Mutating a minibinder against a DUF1840 protein

The target is a DUF1840 domain-containing protein from Pseudomonadota, with this sequence: MLVVFTNKSGGTVEMFEKVALQMIKLMGRREAIPSAISKEDLPKALAQLKAELARLDPPASQDQGQGSDDDDEPKSIGLSTRAFPLIELIEHTIHTDSFLMWDYS

The starting design is a 79-residue minibinder: PSPEELEKEMEKMLFKLEEMYEKNETLSDEEADKLFAQIFRFFKAFFRFVAKGLISEARRKKLQEMFDRMISLVQKLSQ

Every structure here is computed, and every outcome comes from comparing predicted complexes rather than from measurement.

Is F47L predicted to be beneficial, detrimental or neutral? Neutral. F47, on the binder's second helix, rests against the target's G10, while the smaller leucine finds no lasting partner. That contact appears to be dispensable. A tie does not replace the incumbent, the best design so far, so the starting design stays.

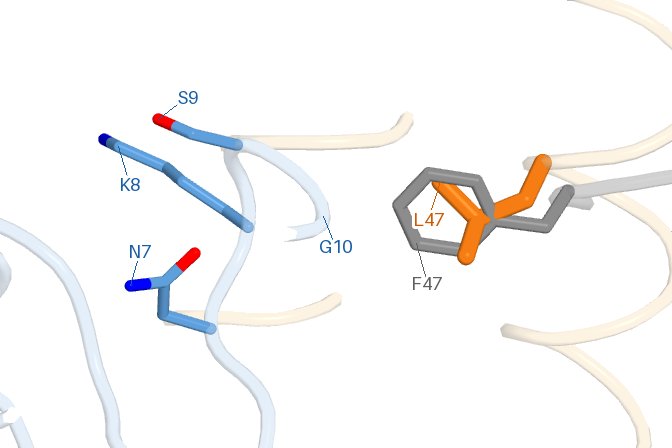
F47L near target residues N7, K8, S9 and G10, with the old side chain in gray, the new one in orange and the target's residues in blue. These views use one predicted model apiece and draw its polar contacts as dashes; a bond that most other predictions lack is treated as absent in the text.

Would the F36Y variant be expected to bind less well than the incumbent? No, about as well. Both rings reach from helix 2 to lie against the target's S35 and A36. Tyrosine's extra hydroxyl brings no new contact and no evident penalty, and F36 is kept.

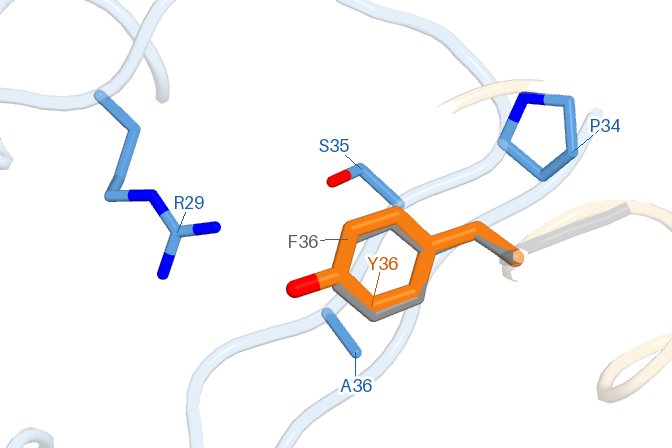
F36Y beside target residues R29, P34, S35 and A36.

Is D29G a predicted upgrade for binding? No, it's a downgrade. D29, on helix 2, lies against the target's R30 and holds it with a salt bridge and a backbone hydrogen bond. Glycine only grazes that arginine. The lost charge pairing is the likely cost, and glycine's flexibility may also loosen the helix.

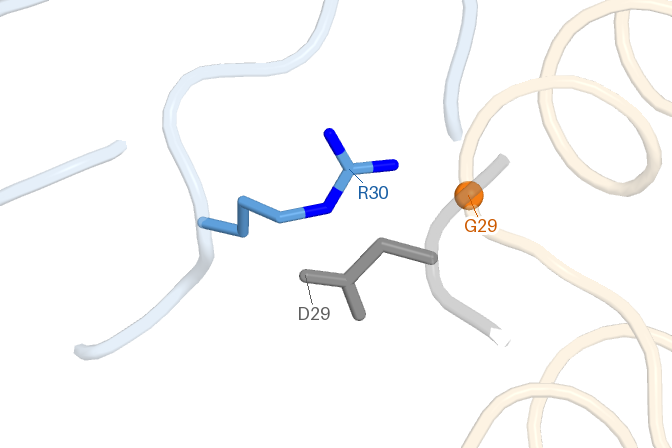
D29G beside the target's R30.

Does F67R+D68N come out better, worse or tied in the prediction? Far worse. In the incumbent's helix 3, F67 sits against the target's F99, and D68 forms salt bridges with the target's K8 and K39. The variant cannot be placed reliably on the target, so its contacts are unknown. Adding a positive charge and removing a negative one near lysines is plausibly unfavorable, but this trial cannot divide the blame.

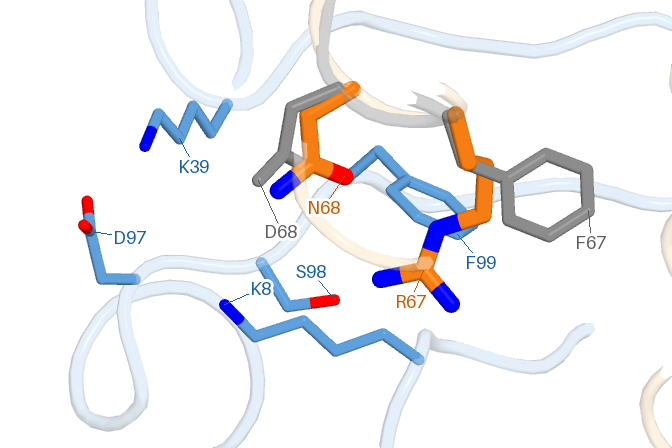
F67R+D68N laid onto the earlier design's pose, with target residues K8, K39, D97, S98 and F99.

Is the modelled effect of K44M helpful, harmful or neutral? Neutral. K44, on helix 2, only brushes the target's D103, and methionine makes no consistent contact. Lysine and aspartate can form a salt bridge, but this pair seems too loosely associated to matter. The incumbent keeps K44.

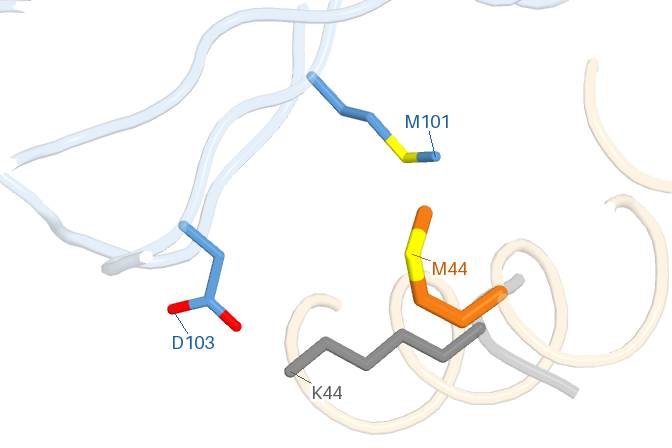
K44M near target residues M101 and D103.

Is S72K+Q75K predicted to bind less well than the incumbent? Yes, much less well. Both positions are on helix 3. Q75 hydrogen bonds to the target's R29, S38 and D41, and to the backbone of S38. K75 gives up that network and puts a positive charge near R29. K72 settles against the target's E40, which serine hardly reached. The lost bonds and repulsion at 75 look like the main trouble, although the mutations are not separated here.

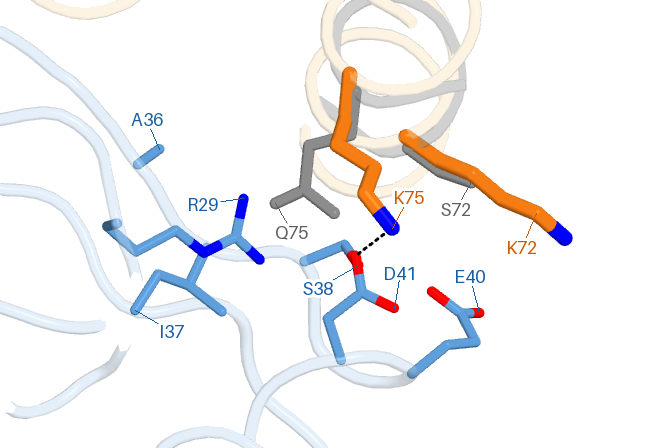
S72K+Q75K among target residues R29, S38, E40 and D41.

Is D68Y an upgrade in predicted binding? No, it's a large downgrade. The tyrosine is busy: it hydrogen bonds to the target's K8 and the backbone of D97, and leans on K39, S98 and F99. But a neutral ring cannot reproduce aspartate's salt bridges to K8 and K39, and the new contacts apparently fall well short of replacing them.

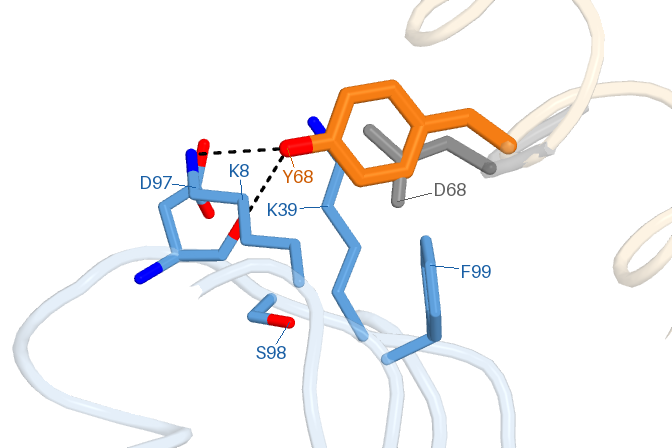
D68Y with target residues K8, K39, D97, S98 and F99.

Does the prediction rank Q75E as better, worse or a tie? Better. Glutamate has nearly the shape of glutamine and keeps the hydrogen bonds to the side chain and backbone of the target's S38. It also fits against I37 and forms a salt bridge with R29. The target's D41 is now close to a like charge, but the gains seem to outweigh that repulsion. Q75E is carried forward in the new incumbent.

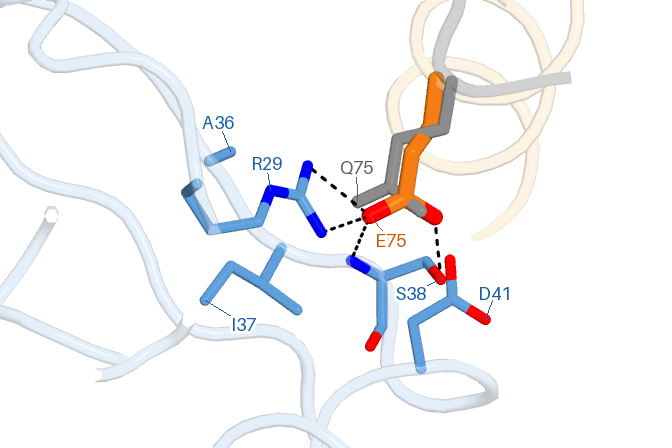
Q75E among target residues R29, A36, I37, S38 and D41.

Should we expect D33A+E75K to be beneficial, detrimental or neutral? Strongly detrimental, by the prediction. On helix 2, alanine gives up D33's salt bridge to the target's R30 and just skims P34. K75 hydrogen bonds to the backbone of the target's A36, but faces R29 with a like charge. Elsewhere, the binder's F36 gains contact with P34, while its D29 loses its packing and backbone hydrogen bond with R30. Both mutations remove a partner for a target arginine, so either or both could be responsible.

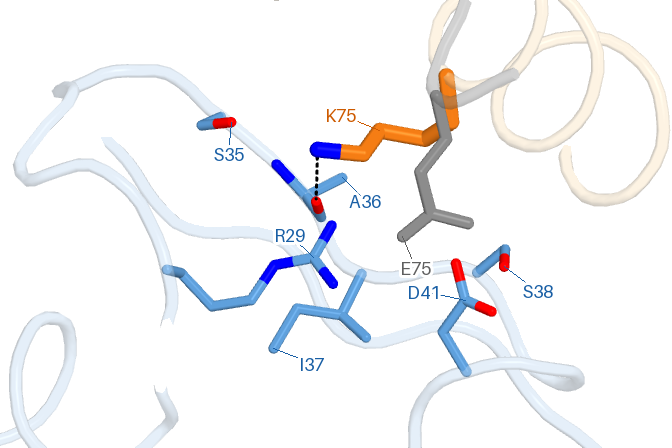
E75K with target residues R29, S35, A36, I37, S38 and D41.

Would D29W+D68W bind less well than the incumbent, as modelled? Yes, far less well. In the incumbent, D29 pairs with the target's R30, and D68 pairs with K39, though no longer with K8. With bulky, uncharged tryptophans at both positions, no dependable binding arrangement emerges. There are no new contacts to interpret, but the result agrees with the earlier losses on replacing either aspartate.

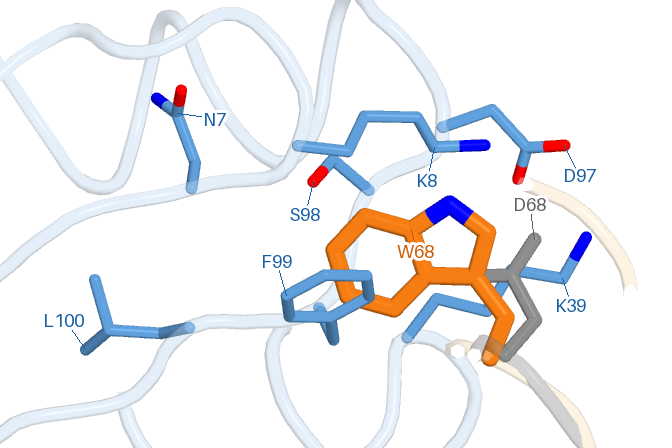
D68W laid onto the earlier design's pose, with target residues including K8, K39, D97 and F99.

Does N24G count as a predicted upgrade? No, it's a sideways move. Position 24 lies in a binder loop, where neither asparagine nor glycine keeps up any contact with the target. The mutation is left behind.

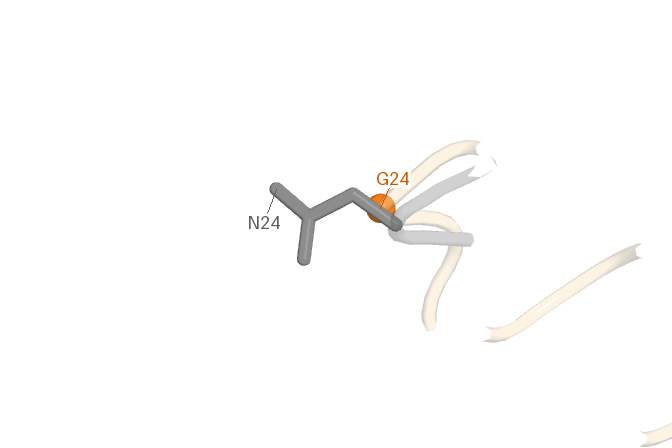
N24G, with no target residue close enough to be drawn.

Is F67L computed to be better, worse or level with the incumbent? Level. Leucine meets the target's F99 from helix 3, as phenylalanine does. This suggests that a hydrophobic side chain is enough here and that it need not be aromatic. F67 stays.

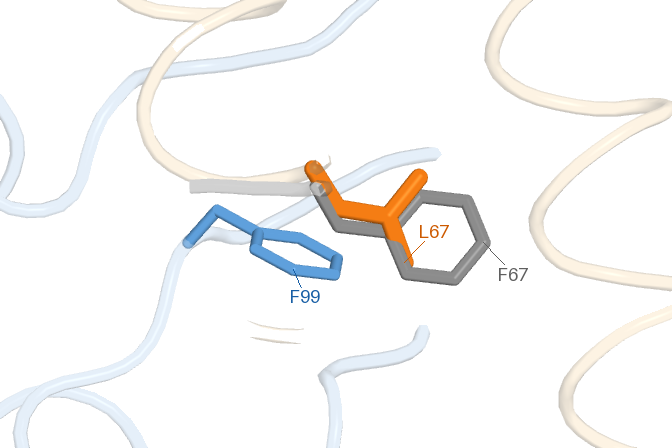
F67L beside the target's F99.

Does E75F help predicted binding, hurt it or leave it alone? It hurts badly. Phenylalanine touches the same target residues as glutamate, R29, I37, S38 and D41, but has neither the salt bridge to R29 nor the hydrogen bonds to S38. Elsewhere, the binder's Q64 gains a hydrogen bond to the backbone of the target's K8, and the binder's D29 loses its backbone hydrogen bond to R30. Simply filling this polar site appears not to be enough.

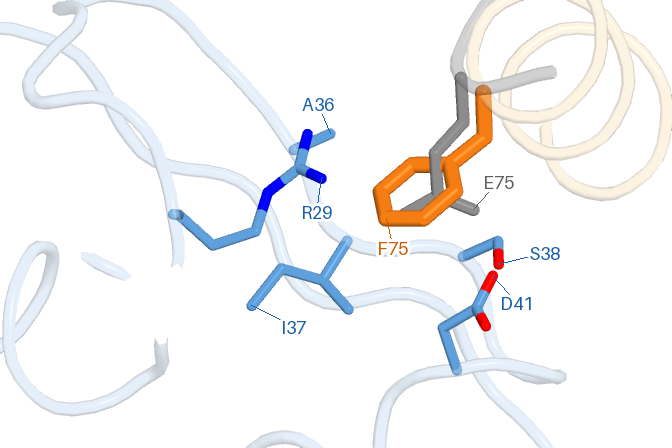
E75F among target residues R29, A36, I37, S38 and D41.

Is the E75H variant expected to bind less well than the incumbent? Yes, by a wide margin. Histidine hydrogen bonds to the target's R29 and the backbone of A36, but the salt bridge and the bonds to S38 are gone. The binder's D29 again loses its backbone hydrogen bond to the target's R30. Polarity alone seems insufficient: the residues that fare best at 75, glutamate and glutamine, are the ones that bond to S38.

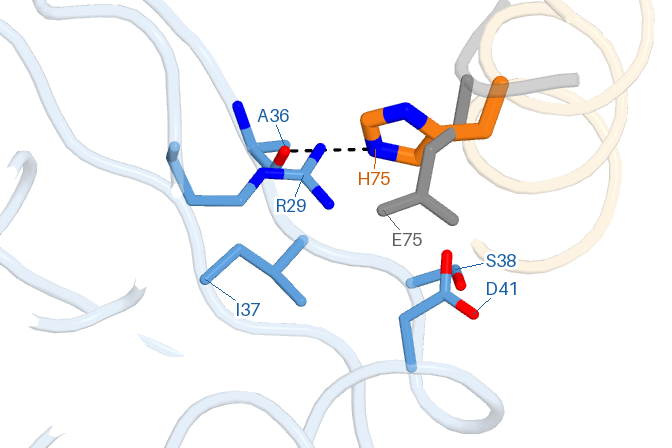
E75H among target residues R29, A36, I37, S38 and D41.

Is V50K+Q64E a modelled upgrade over the incumbent? Yes, it's an upgrade. V50, on helix 2, has no regular contact with the target, whereas the longer lysine reaches the backbone of the target's K8 and hydrogen bonds to it. On helix 3, Q64 and E64 alike make only glancing contact with K8. The new bond is the visible gain, but a negative charge near K8 might also help, and neither mutation is tested alone. Both join Q75E in the incumbent.

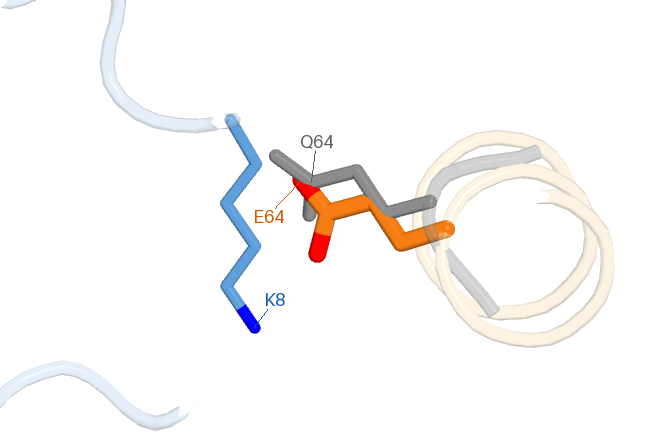
Q64E beside the target's K8.

Is D68F beneficial, detrimental or neutral for predicted binding? Detrimental. Phenylalanine spreads across the target's K8, K39, D97, S98 and F99, but gives up the salt bridge to K39. As with tyrosine, wider contact does not seem to make up for the missing charge, and D68 is kept.

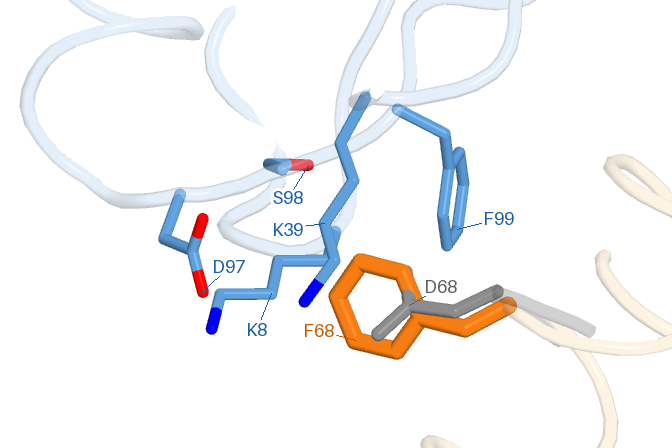
D68F with target residues K8, K39, D97, S98 and F99.

The best design overall carries V50K+Q64E+Q75E. It is predicted to bind better than the starting design, and its interface is modelled with confidence. Its sequence is: PSPEELEKEMEKMLFKLEEMYEKNETLSDEEADKLFAQIFRFFKAFFRFKAKGLISEARRKKLEEMFDRMISLVEKLSQ

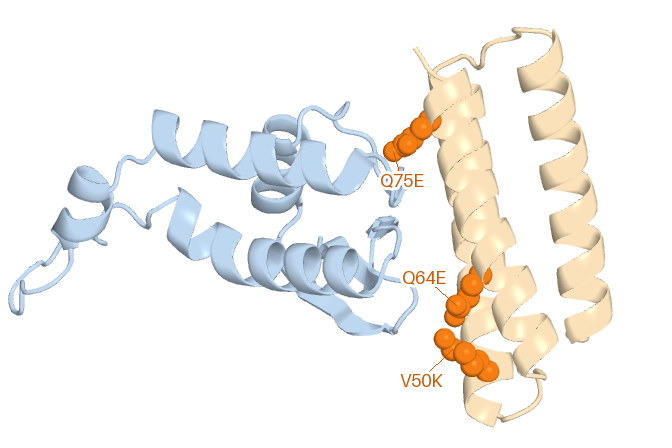
The whole final complex, with the target in pale blue, the binder in pale orange and the side chains of V50K+Q64E+Q75E as orange spheres.

What the predictions favor most clearly against this target is a set of acidic side chains placed opposite its basic loop residues. Binder position 75 does best as glutamate, which pairs with the target's R29 while hydrogen bonding to S38, and glutamine is the runner-up. Position 68 favors aspartate next to the target's K39, and position 29 favors aspartate next to R30. The binder's D33 also pairs with R30, though its contribution is never isolated. Lysine at 50, reaching the backbone of the target's K8, is favored in combination with glutamate at 64.

Alongside these charges lies a hydrophobic face. The binder's F36 covers the target's S35 and A36; F40 covers M101, W102 and D103; F43 meets K8, F99 and M101; I71 meets A36, S38 and F99; and F67 also touches F99. Tyrosine at 36 and leucine at 47 or 67 are tolerated without gain. F40, F43 and I71 are never varied, so the case for keeping them rests on their contacts alone.

The predictions argue against lysine, histidine or phenylalanine at binder position 75, against glycine at 29, and against aromatic rings at 68. On this surface, trading a salt bridge for a larger side chain is disfavored even when that side chain touches more of the target.